The binder covers a face of the target where β-strands run into loops. Greasy side chains (valine, proline and tryptophan) sit here among glycines, polar asparagine and glutamine, and a few charged residues, and stretches of backbone are open to hydrogen bonding. The target is a bulb-type lectin domain-containing protein from Gobiidae, the goby family, and the binder is an 83-residue helical minibinder. The structures are predicted, and so is every effect on binding: each is a computed judgment from how a structure prediction model rated the interface, not a measurement.

Target sequence: MRALQSHSRPTLTLTCALCRTMSRTSISTNQELRCGEFIESLNGEYYAIMQHDSNMVVYKRDHGPVWATGTNQCSGTRLVVQSDGDLVLFDSEKSVVWHSCSHVEPLSSTMRLTMCNNGELCLDNDGDTIWSSRANVEEKKK

Starting binder sequence: QMSESDKEFLKTVAEYMEEGNVDQAINIIIAYLSPYFSRKELKRIFNILKNSGLSKEKFEEIMLAIIEILLEIKNILEKLKKQ

Modelled complex:
Amino acid sequence: MRALQSHSRPTLTLTCALCRTMSRTSISTNQELRCGEFIESLNGEYYAIMQHDSNMVVYKRDHGPVWATGTNQCSGTRLVVQSDGDLVLFDSEKSVVWHSCSHVEPLSSTMRLTMCNNGELCLDNDGDTIWSSRANVEEKKK
Amino acid sequence: QMSESDKEFLKTVAEYMEEGNVDQAINIIIAYLSPYFSRKELKRIFNILKNSGLSKEKFEEIMLAIIEILLEIKNILEKLKKQ
Repeated sequence: MRALQSHSRPTLTLTCALCRTMSRTSISTNQELRCGEFIESLNGEYYAIMQHDSNMVVYKRDHGPVWATGTNQCSGTRLVVQSDGDLVLFDSEKSVVWHSCSHVEPLSSTMRLTMCNNGELCLDNDGDTIWSSRANVEEKKK
Repeated sequence: QMSESDKEFLKTVAEYMEEGNVDQAINIIIAYLSPYFSRKELKRIFNILKNSGLSKEKFEEIMLAIIEILLEIKNILEKLKKQ
């Protein structure tokens, strides 16, 4: 009986299942996407992935990218949903590589970053959208 | 002969350019073409154009012309891999 092989096989299978589990539709307050991790829209047409090249990219399946942070020559390793409403890409030294600039008050434990069926990556505070990956065409800044 | 993904890529770039979001247009170009071309050189090319002082219309015209050439090269490379 090979106890070592049995332990390795369940562990390896769990790791593969964990990779599939990371295809959920959203992450919440203080959670993060690390390199290779992604969230996927419920309809399966879009996914937002934290890439090993430091770029955070939303893809349309079988078609190509539709949004990106443009950080592919930086050293970003994790995208964090913060309780202050900012979506932040950090490197391993905790330096900010990119952020959404979506601070809100007060702090919230009900932030949620969702890969939406329409191809937008949306950050909600208690169900109210405070940031999205698409430039809001109805946002009029003067 | 343009693939469906190439058409969607060009549409996405054009939409960002129409919105005035040049930085996202460049981000999309780099993300789409980086498997075939150097990301550093792609960023350098489009940053040079962005900072050139060209009118928006001339910048867009030249950028799209460069993208079309790069897509043709990409498709040639893909065909060579299939053979």

In the starting model, three binder helices met the target. On helix 1, S5 and E8 packed against target H63, Y16 hydrogen-bonded to the backbone of V66, and E19 formed a salt bridge with R134. On helix 2, Q24 and N27 both hydrogen-bonded to the backbone of A68, while I28, A31 and Y32 lay over the greasy stretch around P65. On helix 3, R39 packed on N72 and K43 hydrogen-bonded to the backbone of G70.

## Position 28, I to M

The first mutant carried I to M at position 28, on helix 2. In the parent, I28 packed against target P65, V66 and W67. Once the change was made, the binder was predicted to grip the target more loosely than the parent did, so I28 stayed. M28 kept all three contacts and added A68, so the contacts don't explain the loss. One possible reason is that methionine is more flexible than isoleucine and costs more to hold in place.

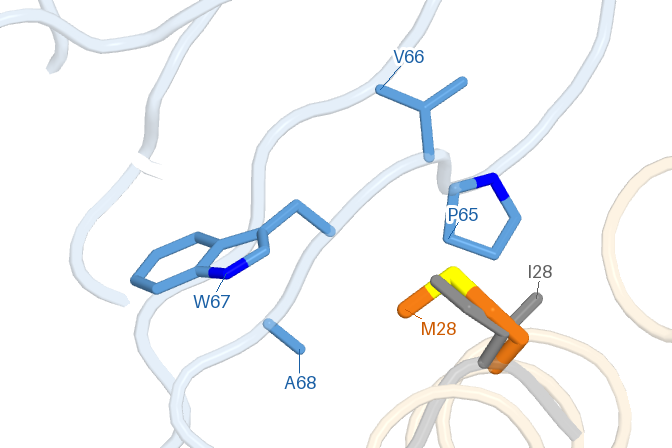
Close-up of I28M, with the old side chain in gray, the new one in orange and target residues P65, V66, W67 and A68 in blue. Throughout, dashed lines are the polar contacts of just the one model drawn; a bond that most other predictions lack is treated as absent in the text.

## Position 40, K to Q

The next change was K to Q at position 40 on helix 3, where the lysine had no steady contact with the target. Relative to the parent, it made the predicted interaction neither stronger nor weaker, and K40 was kept. Q40 only grazed target Q73, while R39 picked up packing on D53. The position probably sits too far out at the edge to matter much.

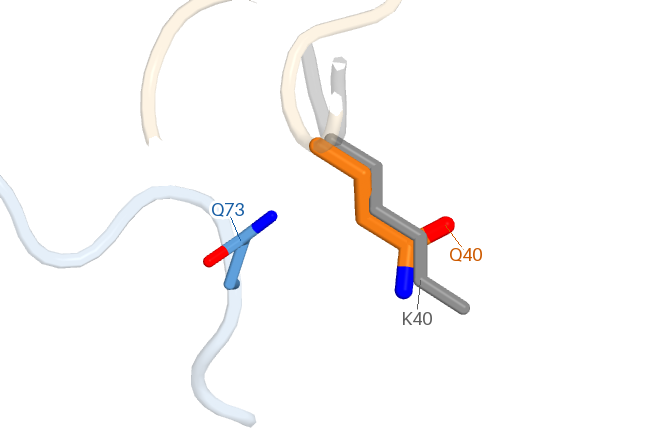
Close-up of K40Q with target residue Q73.

## Position 24, Q to K

This mutant had Q to K at position 24. Q24, on helix 2, packed on target W67 and hydrogen-bonded to the backbone of A68. Were the binder to take on this change, the predicted result would be a large loss of binding, and the parent stood. The model no longer placed the complex with confidence, so no new contacts can be read. A likely reason is that a positive charge replaced a neutral amide at a snug, partly greasy spot.

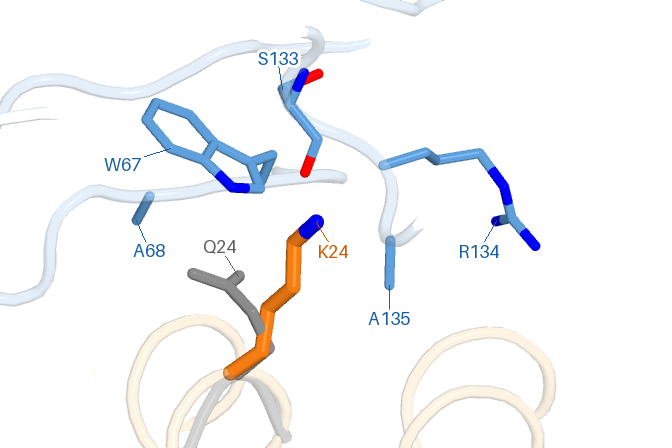
Close-up of Q24K, laid onto the earlier design's pose, with target residues W67, A68, S133, R134 and A135.

## Position 27, N to T

Here N became T at position 27, one helical turn along from Q24. N27 had hydrogen-bonded to the backbone of target A68 and packed on G70. With threonine there, the binder was predicted to hold the target more loosely than the parent, which was retained. T27 still packed on A68, but the hydrogen bond and the G70 contact were gone; T12 gained packing on V66. Threonine is shorter and lacks the amide, which probably accounts for the loss.

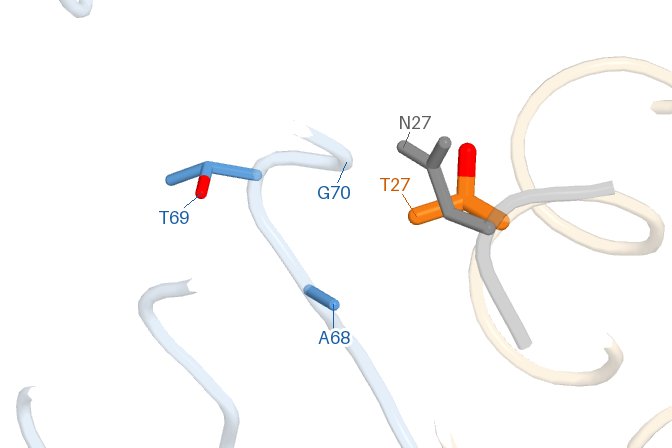
Close-up of N27T with target residues A68, T69 and G70.

## Position 12, T to Y

On helix 1, T was changed to Y at position 12, where the threonine had only brushed target P65 and V66. Relative to the parent, this left the predicted interaction about as strong as before, and T12 stayed. Y12 packed on V66, S5 gained a hydrogen bond to the backbone of D62, and E8 formed a salt bridge with K60. Why these apparent gains added nothing is not clear from the contacts.

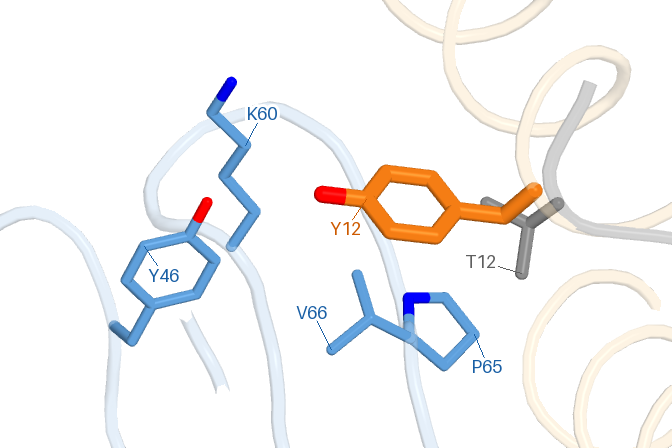
Close-up of T12Y with target residues Y46, K60, P65 and V66.

## Positions 15, 24 and 28 together

This mutant combined E to A at position 15, Q to S at 24 and I to L at 28. E15 had no steady contact; Q24 and I28 held the W67 and A68 region as before. Were the binder to take on all three, a large loss of binding would be expected, and none was carried forward. The model gave no trustworthy placement. Serine is too short to replace glutamine's reach, which may have contributed, but the three effects can't be separated.

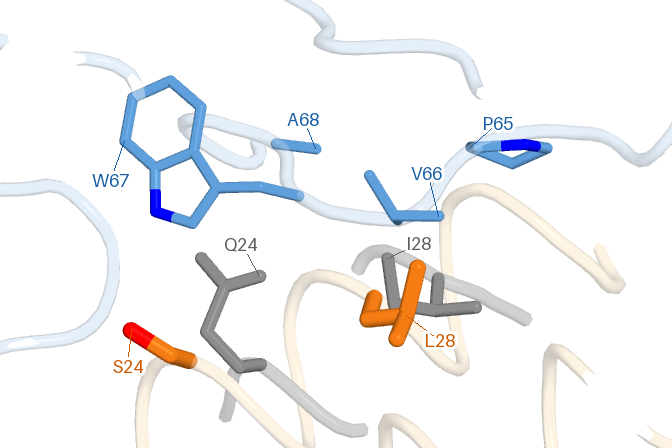
Close-up of I28L and Q24S with target residues P65, V66, W67 and A68.

## Positions 12, 28 and 40 together

Next came T to W at position 12, I to Y at 28 and K to S at 40. In the parent, T12 brushed P65 and V66, I28 packed on P65, V66 and W67, and K40 touched nothing steadily. With these changes, the binder was predicted to grip the target far more loosely than the parent, which was kept. No contacts could be read with confidence. Two bulky aromatics may have crowded the interface, though the group doesn't show which change did the harm.

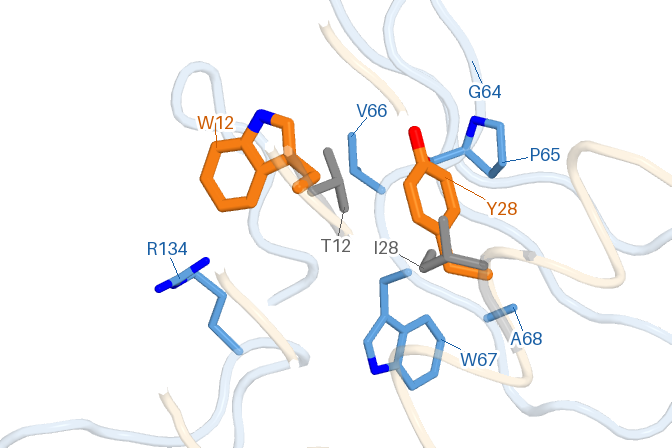
Close-up of I28Y and T12W, laid onto the earlier design's pose, with target residues G64, P65, V66, W67, A68 and R134.

## Positions 16, 19 and 31 together

This mutant had Y to S at position 16, E to D at 19 and A to I at 31. Y16 had hydrogen-bonded to the V66 backbone, E19 had paired with R134, and A31 had packed on V57 and P65. Relative to the parent, the set made the predicted interaction much weaker, and it was dropped. Again the model settled on no reliable pose. Each change altered a residue in contact with the target, so the blame can't be assigned.

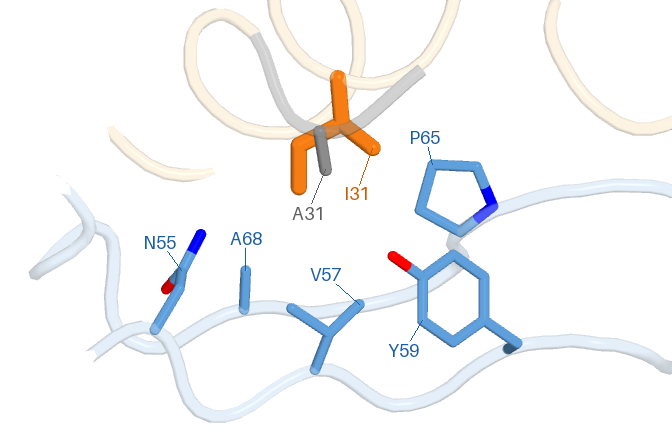
Close-up of A31I with target residues N55, V57, Y59, P65 and A68.

## Position 27, N to D

Position 27 was changed again, this time from N to D. N27 was still hydrogen-bonded to the A68 backbone and packed on G70. Were aspartate to replace it, the predicted result would be a severe loss of binding, so N27 remained. The model lost its confident placement of the complex. Aspartate is close to asparagine in size, so the likely culprit is the negative charge in place of a neutral amide.

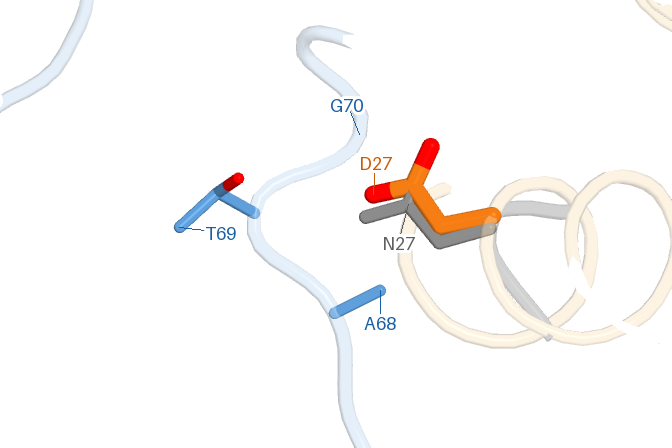
Close-up of N27D, laid onto the earlier design's pose, with target residues A68, T69 and G70.

## Position 5, S to K

Near the start of helix 1, S was changed to K at position 5, where the serine packed on target H63. With this change, the binder was predicted to grip the target more tightly than the parent did, and S5K was carried forward. K5 packed on both D62 and H63, while F9 gained P65, T12 gained V66 and R39 gained Q73. A positive charge beside the acidic D62 is a plausible reason.

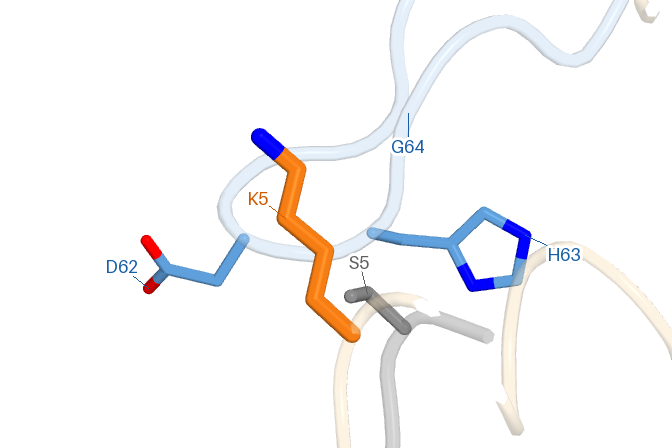
Close-up of S5K with target residues D62, H63 and G64.

## Position 12, T to Q

With K5 in place, T was changed to Q at position 12, where the threonine now packed on V66. Relative to the new parent, this made the predicted interaction much weaker, and T12 was kept. Q12 still packed on V66 and K43 regained its hydrogen bond to the G70 backbone, but F9 lost P65. A longer polar side chain suits a greasy valine poorly, though that alone hardly explains so large a drop.

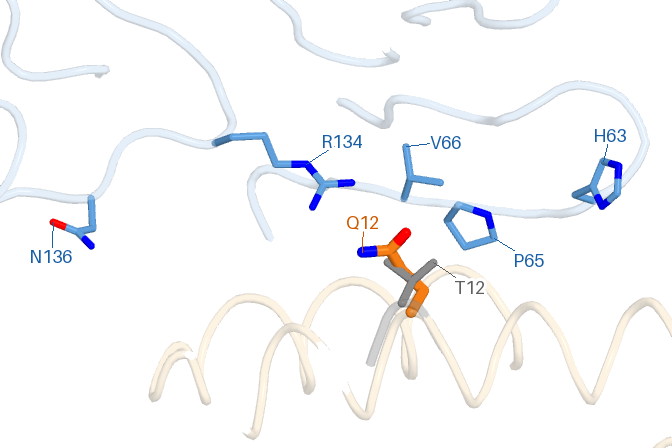
Close-up of T12Q with target residues H63, P65, V66, R134 and N136.

## Position 39, R to Y

On helix 3, R became Y at position 39. R39 had hydrogen-bonded to the backbone of target G70 and N72 and packed on N72 and Q73. Were the binder to take on tyrosine, an improvement in binding would be expected, and R39Y joined the parent. Y39 kept the packing on N72 and Q73 without the hydrogen bonds. The flat aromatic ring probably packs better on these neutral side chains than a flexible, charged arginine.

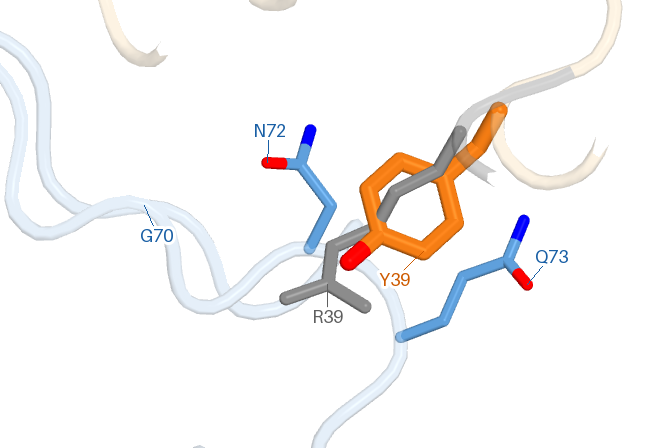
Close-up of R39Y with target residues G70, N72 and Q73.

## Positions 8, 12 and 43 together

This mutant joined E to F at position 8, T to V at 12 and K to Q at 43. In the parent, E8 packed on H63 and its own backbone hydrogen-bonded to that residue, T12 hydrogen-bonded to H63 and packed on V66, and K43 had no steady contact. With all three made, the binder was predicted to hold the target more tightly than the parent, and all three were carried forward. F8 spread over K60, H63, G64 and V66, V12 stayed on V66, and Q43 grazed G70 and Q73. Y39 gained a hydrogen bond to the N72 backbone, while K5 and F9 lost their contacts. More greasy surface near V66 may explain the gain, but the shares are unresolved here.

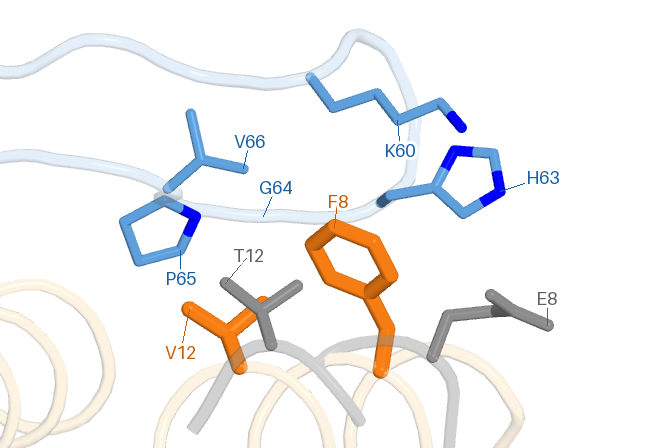
Close-up of E8F and T12V with target residues K60, H63, G64, P65 and V66.

## Position 43, Q to R

Q was then changed to R at position 43, where the glutamine only grazed target G70 and Q73. Relative to the parent, the predicted interaction was neither stronger nor weaker, and Q43 stayed. R43 made a hydrogen bond to the G70 backbone. That bond may be offset by the cost of pinning down a long, charged side chain.

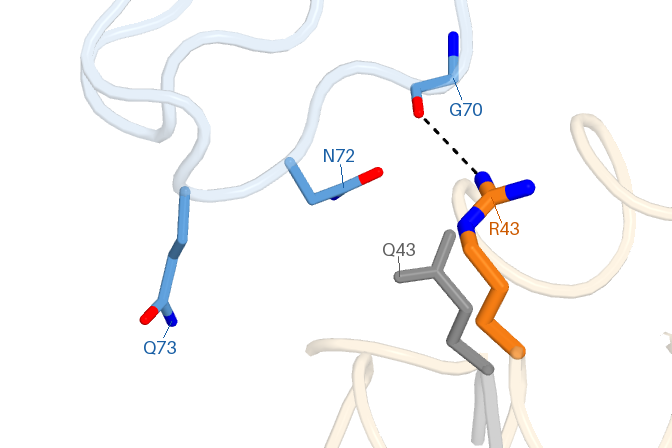
Close-up of Q43R with target residues G70, N72 and Q73.

## Positions 27, 31 and 39 together

The next mutant carried N to D at position 27, A to V at 31 and Y to F at 39. N27 held the A68 backbone and G70, A31 packed on V57 and P65, and Y39 packed on N72 and Q73 and hydrogen-bonded to the N72 backbone. Were all three adopted, the predicted result would be a large loss of binding, and the parent was unchanged. No confident complex emerged. N27D had been just as damaging alone, so it may account for much of this; the other two remain untested on their own.

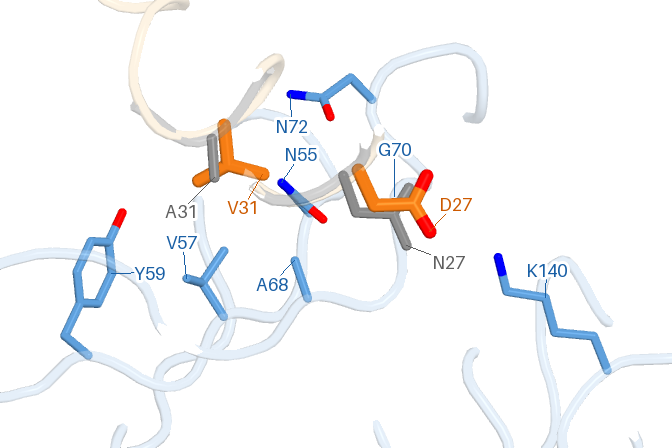
Close-up of N27D and A31V, laid onto the earlier design's pose, with target residues N55, V57, Y59, A68, G70, N72 and K140.

## Positions 12, 24 and 28 together

Here V became I at position 12, Q became F at 24 and I became W at 28. V12 packed on V66, Q24 on W67 with its hydrogen bond to the A68 backbone, and I28 on P65, V66 and W67. With these changes, the binder was predicted to grip the target far more loosely than the parent, which was retained. The model could not place the complex reliably. Phenylalanine can't replace glutamine's hydrogen bond, a possible factor among three.

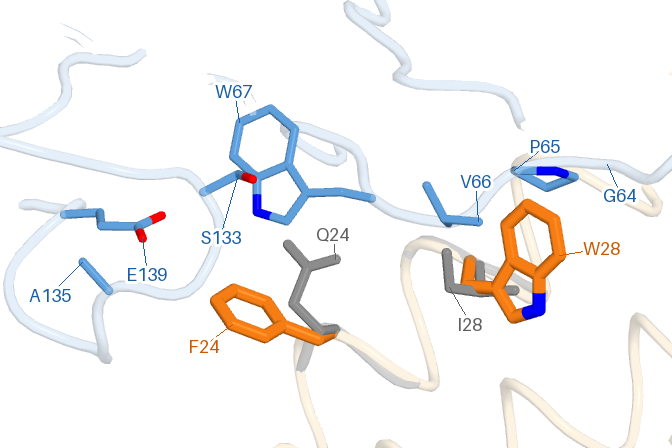
Close-up of I28W and Q24F, laid onto the earlier design's pose, with target residues G64, P65, V66, W67, S133, A135 and E139.

## Positions 23, 27 and 28 together

This mutant had D to Q at position 23, N to Q at 27 and I to L at 28. D23 had no steady contact, while N27 and I28 held their usual places. Relative to the parent, the set made the predicted interaction weaker, and it was not kept. Q27 and L28 reproduced the contacts of the residues they replaced, and the only listed loss was A31's packing on V57. The contacts don't say which change was responsible.

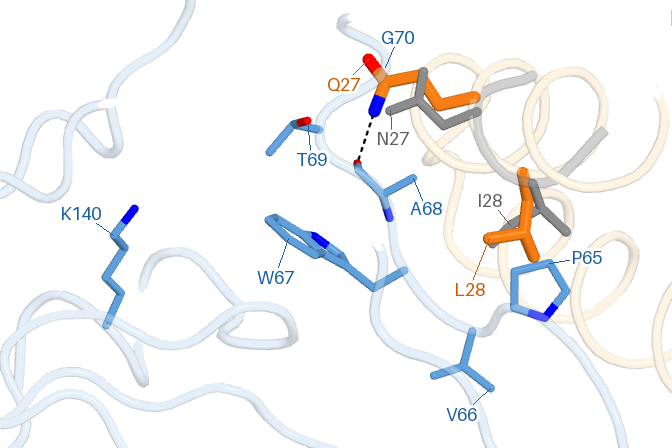
Close-up of I28L and N27Q with target residues P65, V66, W67, A68, T69, G70 and K140.

## Position 8, F to E

F was returned to E at position 8, with everything else in the parent left alone. F8 had packed on K60, H63, G64 and V66. Were the binder to take on glutamate again, a loss of binding would be expected, so F8 stayed. E8 touched only H63, even though K5 regained H63, F9 regained P65 and Y32 gained G64. Phenylalanine's larger greasy surface probably matters here.

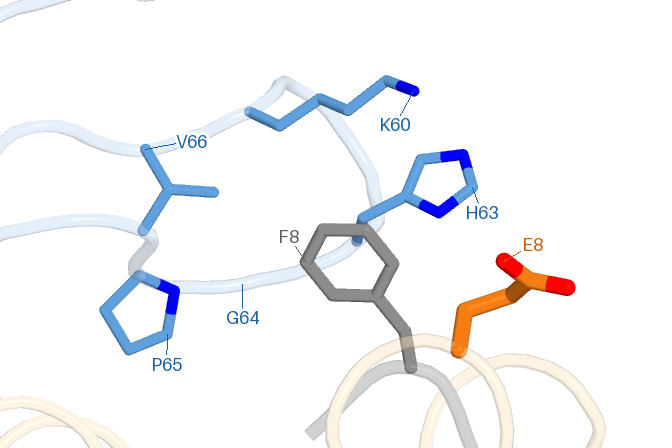
Close-up of F8E with target residues K60, H63, G64, P65 and V66.

## Positions 2, 30 and 58 together

The last mutant combined M to F at position 2, I to N at 30 and K to E at 58. Neither M2 nor K58 had a steady contact, and I30 only skimmed target N72. With the three changes, the binder was predicted to hold the target more loosely than the parent, and they were set aside. Direct contacts at these positions were unchanged, but A31 lost V57 and Y39 lost its hydrogen bond to the N72 backbone. The effect looks indirect, and its source is unclear.

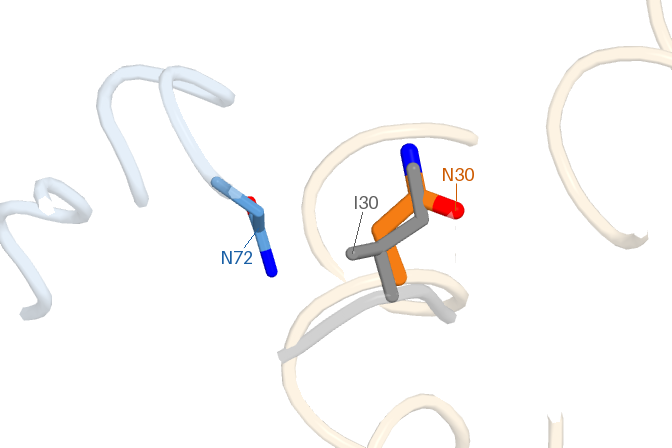
Close-up of I30N with target residue N72.

## The final design

The best design was the one that combined S5K, R39Y, E8F, T12V and K43Q. It was predicted to bind far better than the starting binder.

Final binder sequence: QMSEKDKFFLKVVAEYMEEGNVDQAINIIIAYLSPYFSYKELQRIFNILKNSGLSKEKFEEIMLAIIEILLEIKNILEKLKKQ

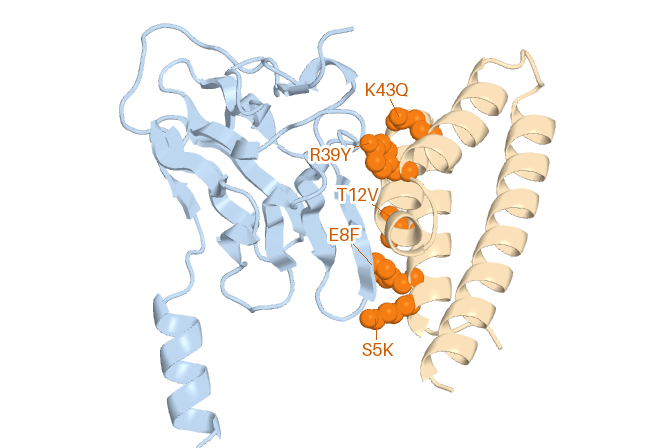
The whole final complex, with the target in pale blue, the binder in pale orange and the side chains that differ from the start as orange spheres.

## What this target wants from a binder

The predictions favor a helix 2 that keeps neutral amides facing the A68 backbone. N27 is the clearest case: threonine weakened the predicted grip and aspartate all but destroyed it. Q24 should likewise stay neutral, since lysine was very costly there. At position 28, isoleucine is the safest choice over P65, V66 and W67. Methionine alone was worse, while leucine, tyrosine and tryptophan appeared only in losing groups. A31 packs on V57 and P65, and larger residues there also failed only in groups, so a need for a small side chain is suspected, not shown.

Helix 1 should bring greasy surface to V66 and its neighbors. Phenylalanine at position 8 has the best support, because going back to glutamate cost predicted binding. Valine at 12 came in as part of a group, but glutamine there was clearly unfavorable and tyrosine made no difference. Lysine at 5 helped when it was introduced near D62, though its contacts were gone from the final model. Y16 hydrogen-bonds to the V66 backbone and is worth keeping, although it was changed only within a group.

On helix 3, tyrosine at 39 suits N72 and Q73 better than arginine did. Positions 40 and 43 tolerated the single swaps tried, so they are better places for other design needs. Above all, the predictions advise against a negative charge at 27, a positive charge at 24 and a long polar side chain at 12.